Nanobody mutations against a CHY-type domain-containing protein

The target was a CHY-type domain-containing protein, possibly a single domain of it, and the binder was a 118-residue nanobody, numbered sequentially rather than by an antibody scheme. All structures and outcomes here are computed predictions, not laboratory measurements.

Target sequence: MDTAGPAVKGLDVTALTQCAHWHSPRDIIAIRHKCCGEYYACISCHEALAGHAPLTWPRAERETKAVLCGKCRHELTIEEYLSCVSVCPGCQAEFNPGCSNHYHLYFEM

Starting nanobody: QVKLEESGGGLVQAGGSLRLSCAASGRTSDILAVGWFRQTPGKERELVAAILLISDFAHYADSVKGRFTISRDNAKSTVYLQMNSLKPEDTAVYYCAAKGLDSSFVYWGPGTQVTVSS

This is the structural model for those sequences.
């Protein structure tokens, strides 16, 4: 089947992991949350559905696979995602560069 | 504002080496990551190598692994791309790009041509 890889939770989640809150052509990543190990399309989807407070990934855990490219379904480690200059290293799809304004909600910086 | 300027491009025979430099000036303390992209006519830019400045973690496209090395010089705010065992397929305009923390956009240099002749 064409959607191999982890399930992504959220409101109105598309095959590209866009959601009700973020649905531009470049809003195509999902984040695995430290608190529960589940992928959500965005922090607001987690707030709406998870029933617990979010935790950030510590600096020491940046080798953890916690970012999903919705285009190719390749999982990235946190350090791969932070270094990629807003481009998927697996398929070269463009990510929204403005997501760096929200890194602190997911990752210790 | 961040300004990026590439240097070190040129003409080289297959099997040869070049070292590209990306010098950053301006508000360089905001830069989180620097990447090298390349573009051939009629194709989209492709990420070739990237480095995370807070840890020196580096990653590479499969097509250049083992041949290219990205690094940086802390004292000079300069990122390098060492390109060894060059092939004609590596011919492209090479751009450095920087992504800052808390920034909505990527800063780009003007590019430098690399030409690998057989």
């Amino acid at each position: 089947m064409d959607t191999a890889g982890p399930a992504v939770k959220g409101l109105d989640v598309t095959a590209l992991t866009q959601c009700a809150h973020w649905h531009s052509p470049r809003d195509i990543i999902a984040i695995r949350h430290k608190c529960c190990g589940e992928y959500y399309a965005c922090i607001s989807c987690h707030e709406a559905l998870a029933g617990h407070a979010p935790l950030t990934w510590p600096r020491a855990e940046r080798e953890t696979k916690a970012v999903l490219c919705g285009k190719c379904r390749h999982e990235l480690t946190i350090e791969e995602y932070l270094s990629c200059v807003s481009v998927c290293p697996g398929c070269q799809a463009e990510f929204n560069p403005g997501c760096s304004n929200h890194y602190h909600l997911y990752f210790e910086m | 504002q961040v300004k990026l300027e590439e240097s070190g491009g040129g003409l080289v025979q297959a099997g040869g080496s070049l070292r590209l430099s990306c010098a950053a000036s301006g508000r360089t303390s905001d830069i989180l990551a620097v990447g090298w992209f390349r573009q051939t006519p009629g194709k989209e830019r492709e990420l070739v190598a990237a480095i995370l400045l807070i840890s020196d973690f580096a990653h590479y496209a499969d097509s250049v692994k083992g041949r290219f090395t990205i690094s940086r010089d802390n004292a000079k705010s300069t990122v390098y791309l060492q390109m060894n065992s060059l092939k004609p397929e590596d011919t492209a305009v090479y751009y450095c790009a920087a992504k800052g923390l808390d920034s909505s956009f990527v800063y780009w240099g003007p590019g430098t041509q690399v030409t690998v002749s057989s």

The target's site combined helical residues, including E79, E80, L82, S83, P97, G98, S100 and Y103, with loop residues such as V85, V87, P89 and Q92. The starting nanobody met L82 and S83 with CDR1 and CDR2, V85 and P97 with CDR3, and V85, V87 and Q92 with its framework. Each design was built on the baseline, the best design up to that point. All mutations were in the binder.

1. K99H and F105E changed CDR3. K99 had packed on target V85 and P97 and hydrogen-bonded to the P97 backbone and S100, while F105 had no steady contact. Predicted affinity went up, and this became the baseline. H99 kept the packing and backbone bond but lost the bond to target S100, which the backbone of binder G100 now engaged. Binder S104 lost its bond to target N101, and E105 only grazed P97. The stiffer histidine may have held the same contacts at less cost in flexibility, though neither mutation was isolated.

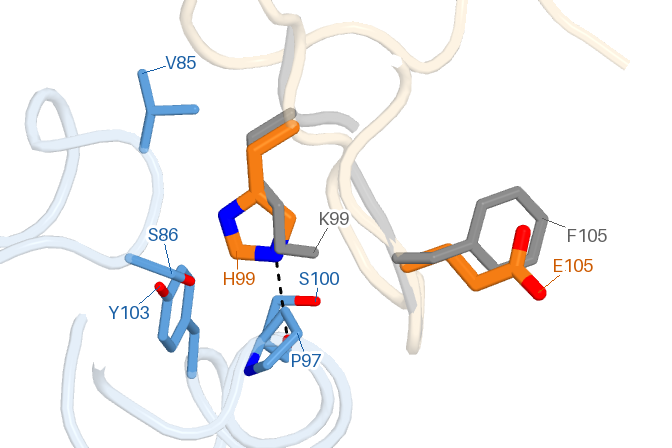
K99H and F105E near target V85, P97 and S100, with old side chains gray, new ones orange and target residues blue. These views use one predicted model apiece and draw its polar contacts as dashes; the discussion ignores those that don't recur across predictions.

2. I51G and I54L altered CDR2 residues that had only brushed target S83 and R62, respectively. Modelled affinity stood about level with the baseline, which was kept. G51 still brushed S83, L54 had no steady partner, and binder L52 lost its packing on target E79. Both isoleucines probably contributed little.

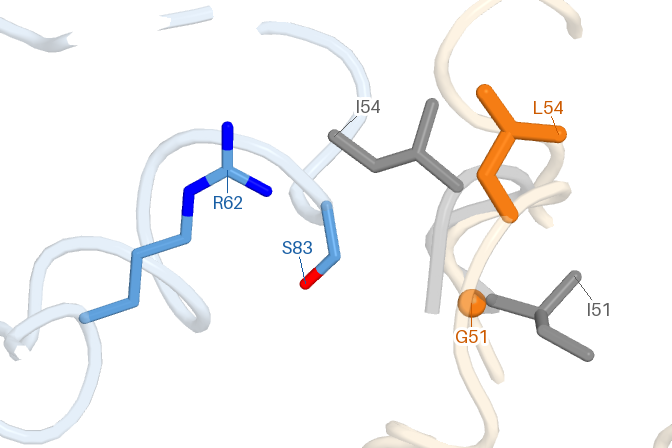
I51G and I54L with target R62 and S83.

3. A33S replaced a CDR1 alanine packed on target S83, and S104A a CDR3 serine lightly touching target P97, G98 and N101. The pair was predicted to make a better binder and was carried forward. S33 still packed on S83 and A104 settled against G98, although binder L32 lost target M109 and binder S103 lost its backbone bond to target S100. A methyl group may have suited the exposed helix at G98, but the credit could not be divided.

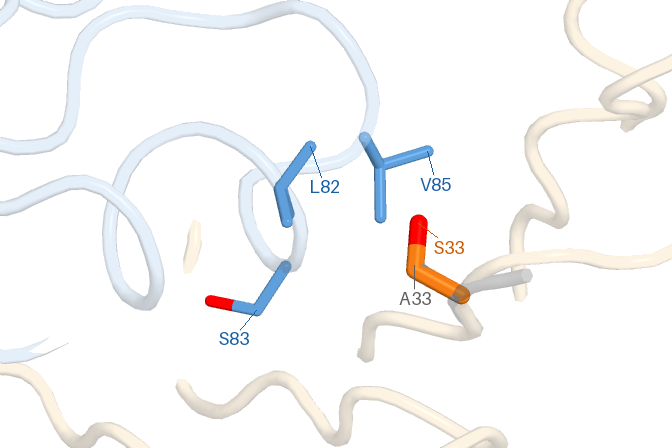
A33S with target L82, S83 and V85.

4. F57M removed a CDR2 ring lying on target E79, E80 and S83. L101I changed a CDR3 leucine that packed on target S100 and bonded to it through its backbone. A large impairment was predicted. M57 reached only E79, and I101 kept the bond without the packing. New contacts from binder S55 and H59 to target E79 and E80 did not compensate. Either the missing flat ring or isoleucine's earlier branching could have been responsible.

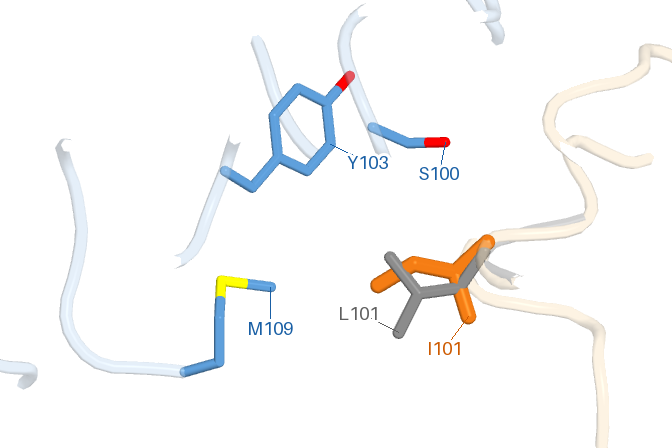
L101I with target S100, Y103 and M109.

5. D56G changed a CDR2 aspartate with no steady target contact. Predicted affinity fell sharply. G56 made no contact either, so the contacts did not explain the result. Glycine may have loosened the loop that positioned binder F57.

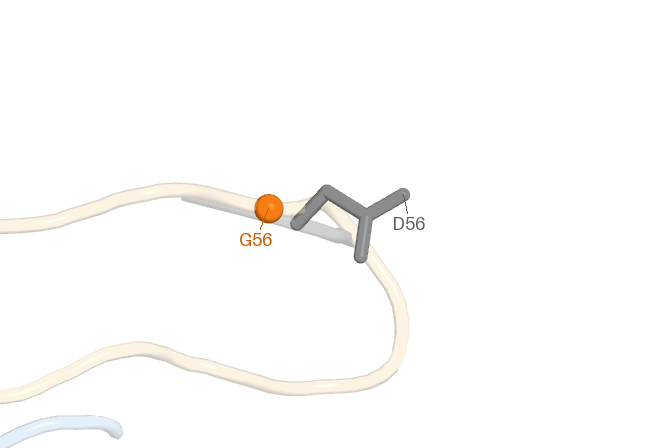
D56G, with no target residue close enough to draw.

6. A50V enlarged a CDR2 residue that grazed target S83, and V106T changed a CDR3 valine packed on target V85 and P97. Computed affinity stood far below the baseline, and the binder could not be placed with confidence. Valine may have crowded S83, or threonine's hydroxyl may have been a poor match for a nonpolar patch.

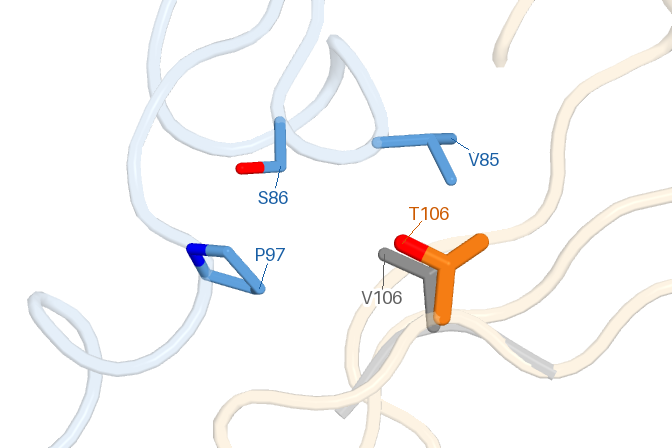
V106T laid onto the baseline's pose, with target V85, S86 and P97.

7. L52Y replaced the CDR2 leucine resting on target L82 and S83. It was predicted to leave a much poorer binder, with no reliable binding geometry. The mutation stood alone, suggesting that a long, rigid ring did not fit against this helix.

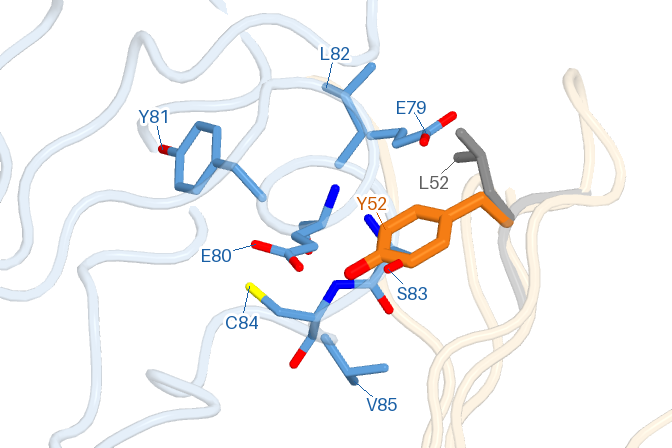
L52Y laid onto the baseline's pose, with target E79 through V85.

8. S33F and V106F put phenylalanines where serine had packed on target S83 and valine on target V85 and P97. The prediction was a severe impairment, and the complex was too uncertain to read contacts from. Both sites were already in contact, so either ring could have held the surfaces apart.

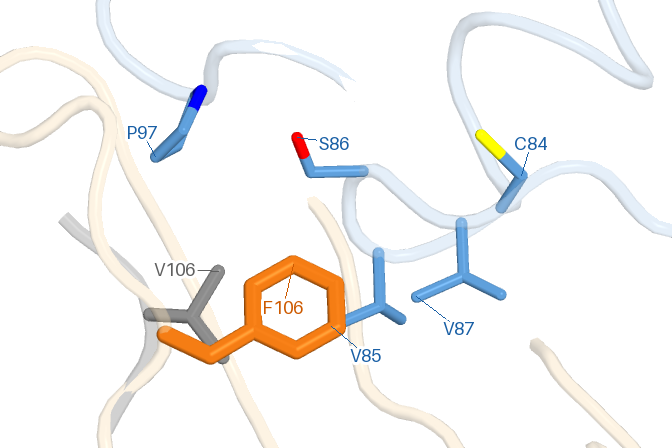
V106F laid onto the baseline's pose, with target V85, V87 and P97.

9. H99K and A104S restored two starting residues. H99 had packed on target V85, P97 and Y103 and bonded to the P97 backbone, and A104 had packed on target G98. Predicted affinity went down. K99 regained its bond to target S100 but missed Y103, while S104 only skimmed P97 and G98. Binder S103 also bonded to target S100 again, and L47 gained packing on target C84. Close packing by CDR3 seemed to matter more than added hydrogen bonds, though the two reversions were not separated.

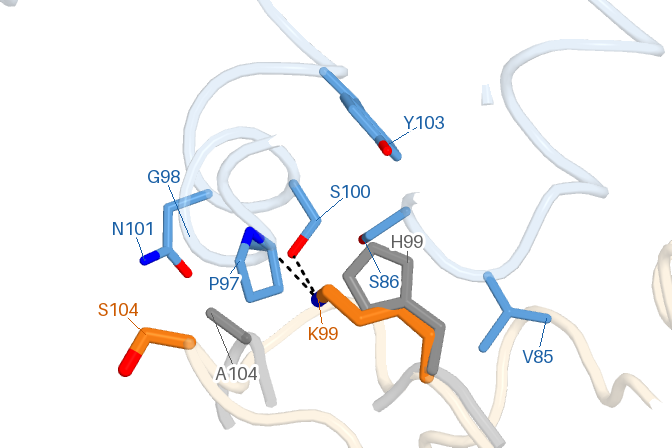
H99K and A104S with target V85, P97, G98, S100 and Y103.

10. S33F alone replaced the serine against target S83. Expected affinity stood far below the baseline, with no trustworthy pose. This mutation was therefore enough to account for design 8, probably through crowding, and the effect of V106F remained unknown.

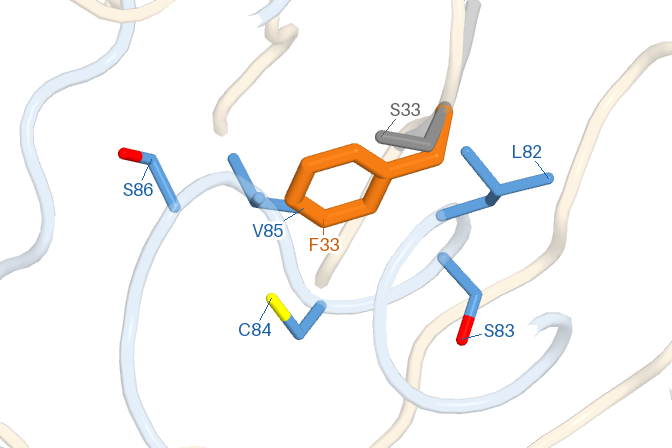
S33F laid onto the baseline's pose, with target L82 through S86.

11. S33D and E105D introduced aspartates at the serine on target S83 and the glutamate that grazed target P97. The modelled result was a far poorer binder without a settled position. Burying a carboxylate near the helix's backbone carbonyls would be costly, making S33D the likelier cause, but E105D was not cleared.

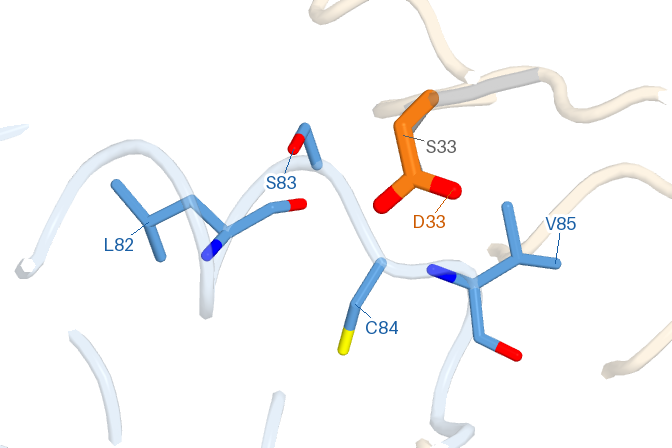
S33D laid onto the baseline's pose, with target L82 through V85.

12. G35Q added a side chain to a CDR1 glycine just touching target V85, and L52F changed the leucine on target L82 and S83. A major impairment was predicted, and no dependable pose emerged. The ring at 52 echoed design 7, while glutamine may have filled space needed by V85.

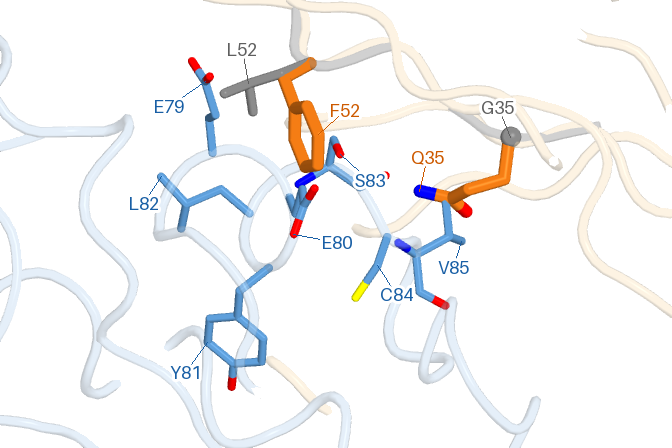
L52F and G35Q laid onto the baseline's pose, with target E79 through V85.

13. L101H changed the leucine packed and backbone-bonded to target S100, and E105I the glutamate at the edge of target P97. Predicted affinity dropped steeply. H101 kept only the bond, I105 had no steady contact, and binder A104 left target G98. Renewed contacts from binder L32 and S103 did not offset this. As in design 4, lost leucine packing was a plausible cause, but another mutation accompanied it both times.

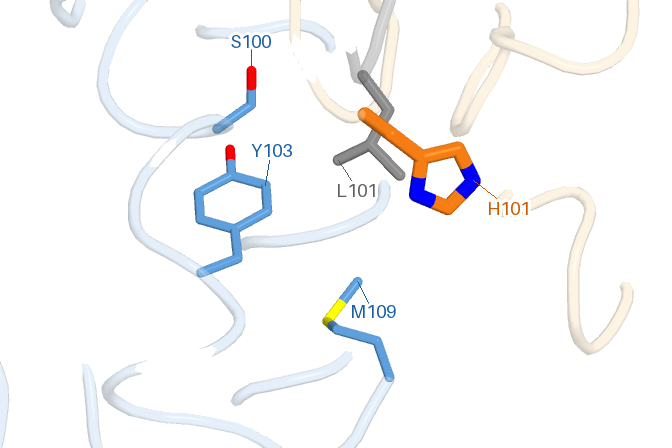
L101H with target S100, Y103 and M109.

14. G35V and S55E changed the glycine beside target V85 and a CDR2 serine that brushed target R62. Computed affinity stood far below the baseline, and the binder's placement was uncertain. Glutamate might have paired with R62 or been repelled by target E79. Together with design 12, the result hinted that position 35 had little room for a side chain.

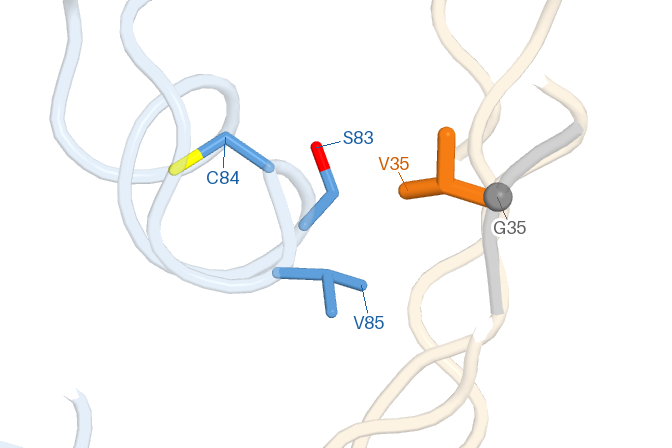
G35V with target S83, C84 and V85.

15. L52T and A104G shrank the residues packed on target L82 and S83 and on target G98, respectively. Binding was predicted to be roughly unchanged, so the baseline stayed. T52 kept only S83, and G104 formed a backbone-to-backbone bond with G98. Binder S55, H99 and L101 gained contacts with target E79, S100 and M109, respectively, while V106 lost target V85. Gains and losses may have cancelled, and position 52 appeared to tolerate shrinking better than enlargement.

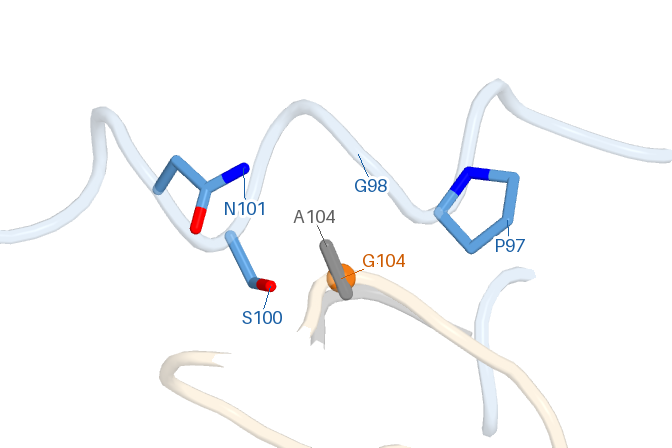
A104G with target P97, G98, S100 and N101.

16. L32W enlarged a CDR1 leucine packed on target Y103, and A104T the alanine on target G98. A large impairment was predicted. W32 left Y103, packed on target L82 and M109 and bonded to the L82 backbone. T104 stayed on G98, and binder S103 regained its bond to target S100. The richer contacts did not explain the loss, which may have reflected strain from either larger residue.

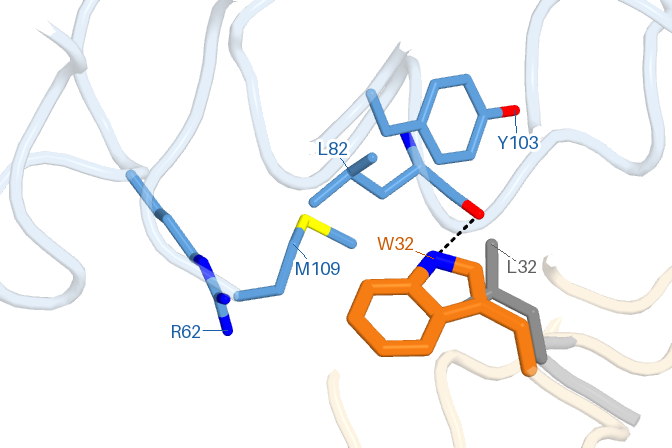
L32W with target R62, L82, Y103 and M109.

17. G100D changed a CDR3 glycine that by then only grazed target S100. Predicted affinity rose, and this became the baseline. D100 had no steady target contact, but binder S33 gained a bond to the target L82 backbone, and framework E46 and L47 gained packing on target Q92 and P89. Binder L101 lost its bond to target S100, and A104 its packing on G98. The benefit was probably indirect, perhaps from a less flexible CDR3 reseating the nanobody.

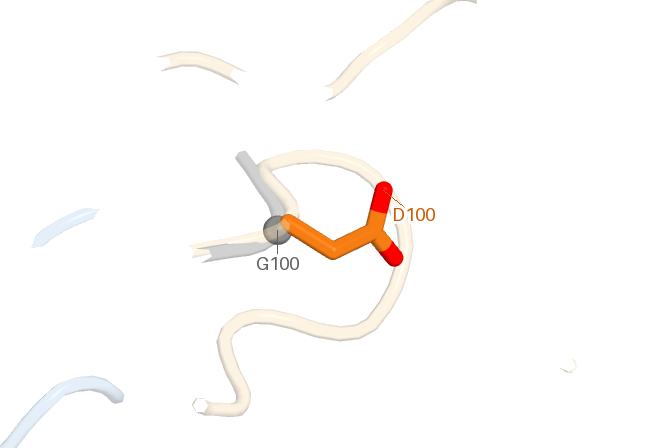
G100D, with no target residue close enough to draw.

18. S33L replaced the serine now bonded to the target L82 backbone and packed on S83, and H59S removed a CDR2 ring from target P89. Modelled affinity stood far below the baseline, with no convincing pose. Leucine lacked the hydroxyl and added bulk where phenylalanine had fared badly, although shortening H59 could also have contributed.

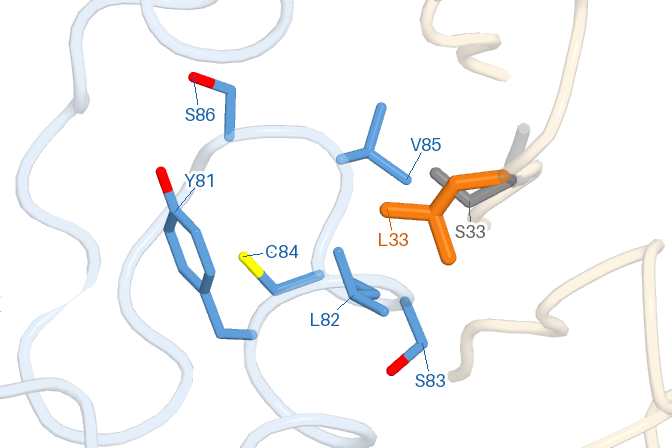
S33L laid onto the baseline's pose, with target Y81 through S86.

Design 17 was the best overall, carrying A33S, K99H, G100D, S104A and F105E. It was predicted to bind far better than the start, with a confidently modelled interface.

Final nanobody: QVKLEESGGGLVQAGGSLRLSCAASGRTSDILSVGWFRQTPGKERELVAAILLISDFAHYADSVKGRFTISRDNAKSTVYLQMNSLKPEDTAVYYCAAHDLDSAEVYWGPGTQVTVSS

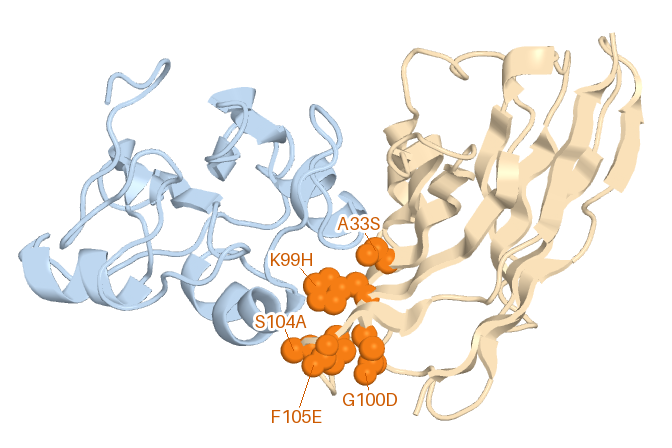
The final complex, with the target pale blue, the binder pale orange and side chains that differ from the start as orange spheres.

Around target E79 to S83, the predictions favored a close fit: a small residue at binder 33, where serine could bond to the L82 backbone, leucine or threonine at 52, and F57 lying along the helix. Binder L32 covered target L82 and Y103. The support for keeping L32, G35, A50 and F57 came only from paired mutations.

On the target's nonpolar V85 and P97, the predictions favored binder H99 and V106, with histidine also reaching target Y103 and S100. A small residue at binder 104 could approach the target G98 backbone. The framework completed the interface, with F37 on target V85 and V87, E46 and L47 at Q92, and a salt bridge from R45 to target E94. Binder L47 and H59 shared target P89.

The clearest changes to avoid were phenylalanine at binder 33 and tyrosine at 52, and replacing L101 also looked risky. Aspartate was favored over glycine at both 56 and 100 despite making no steady contact, suggesting that this target wanted well-shaped loops as well as snug packing.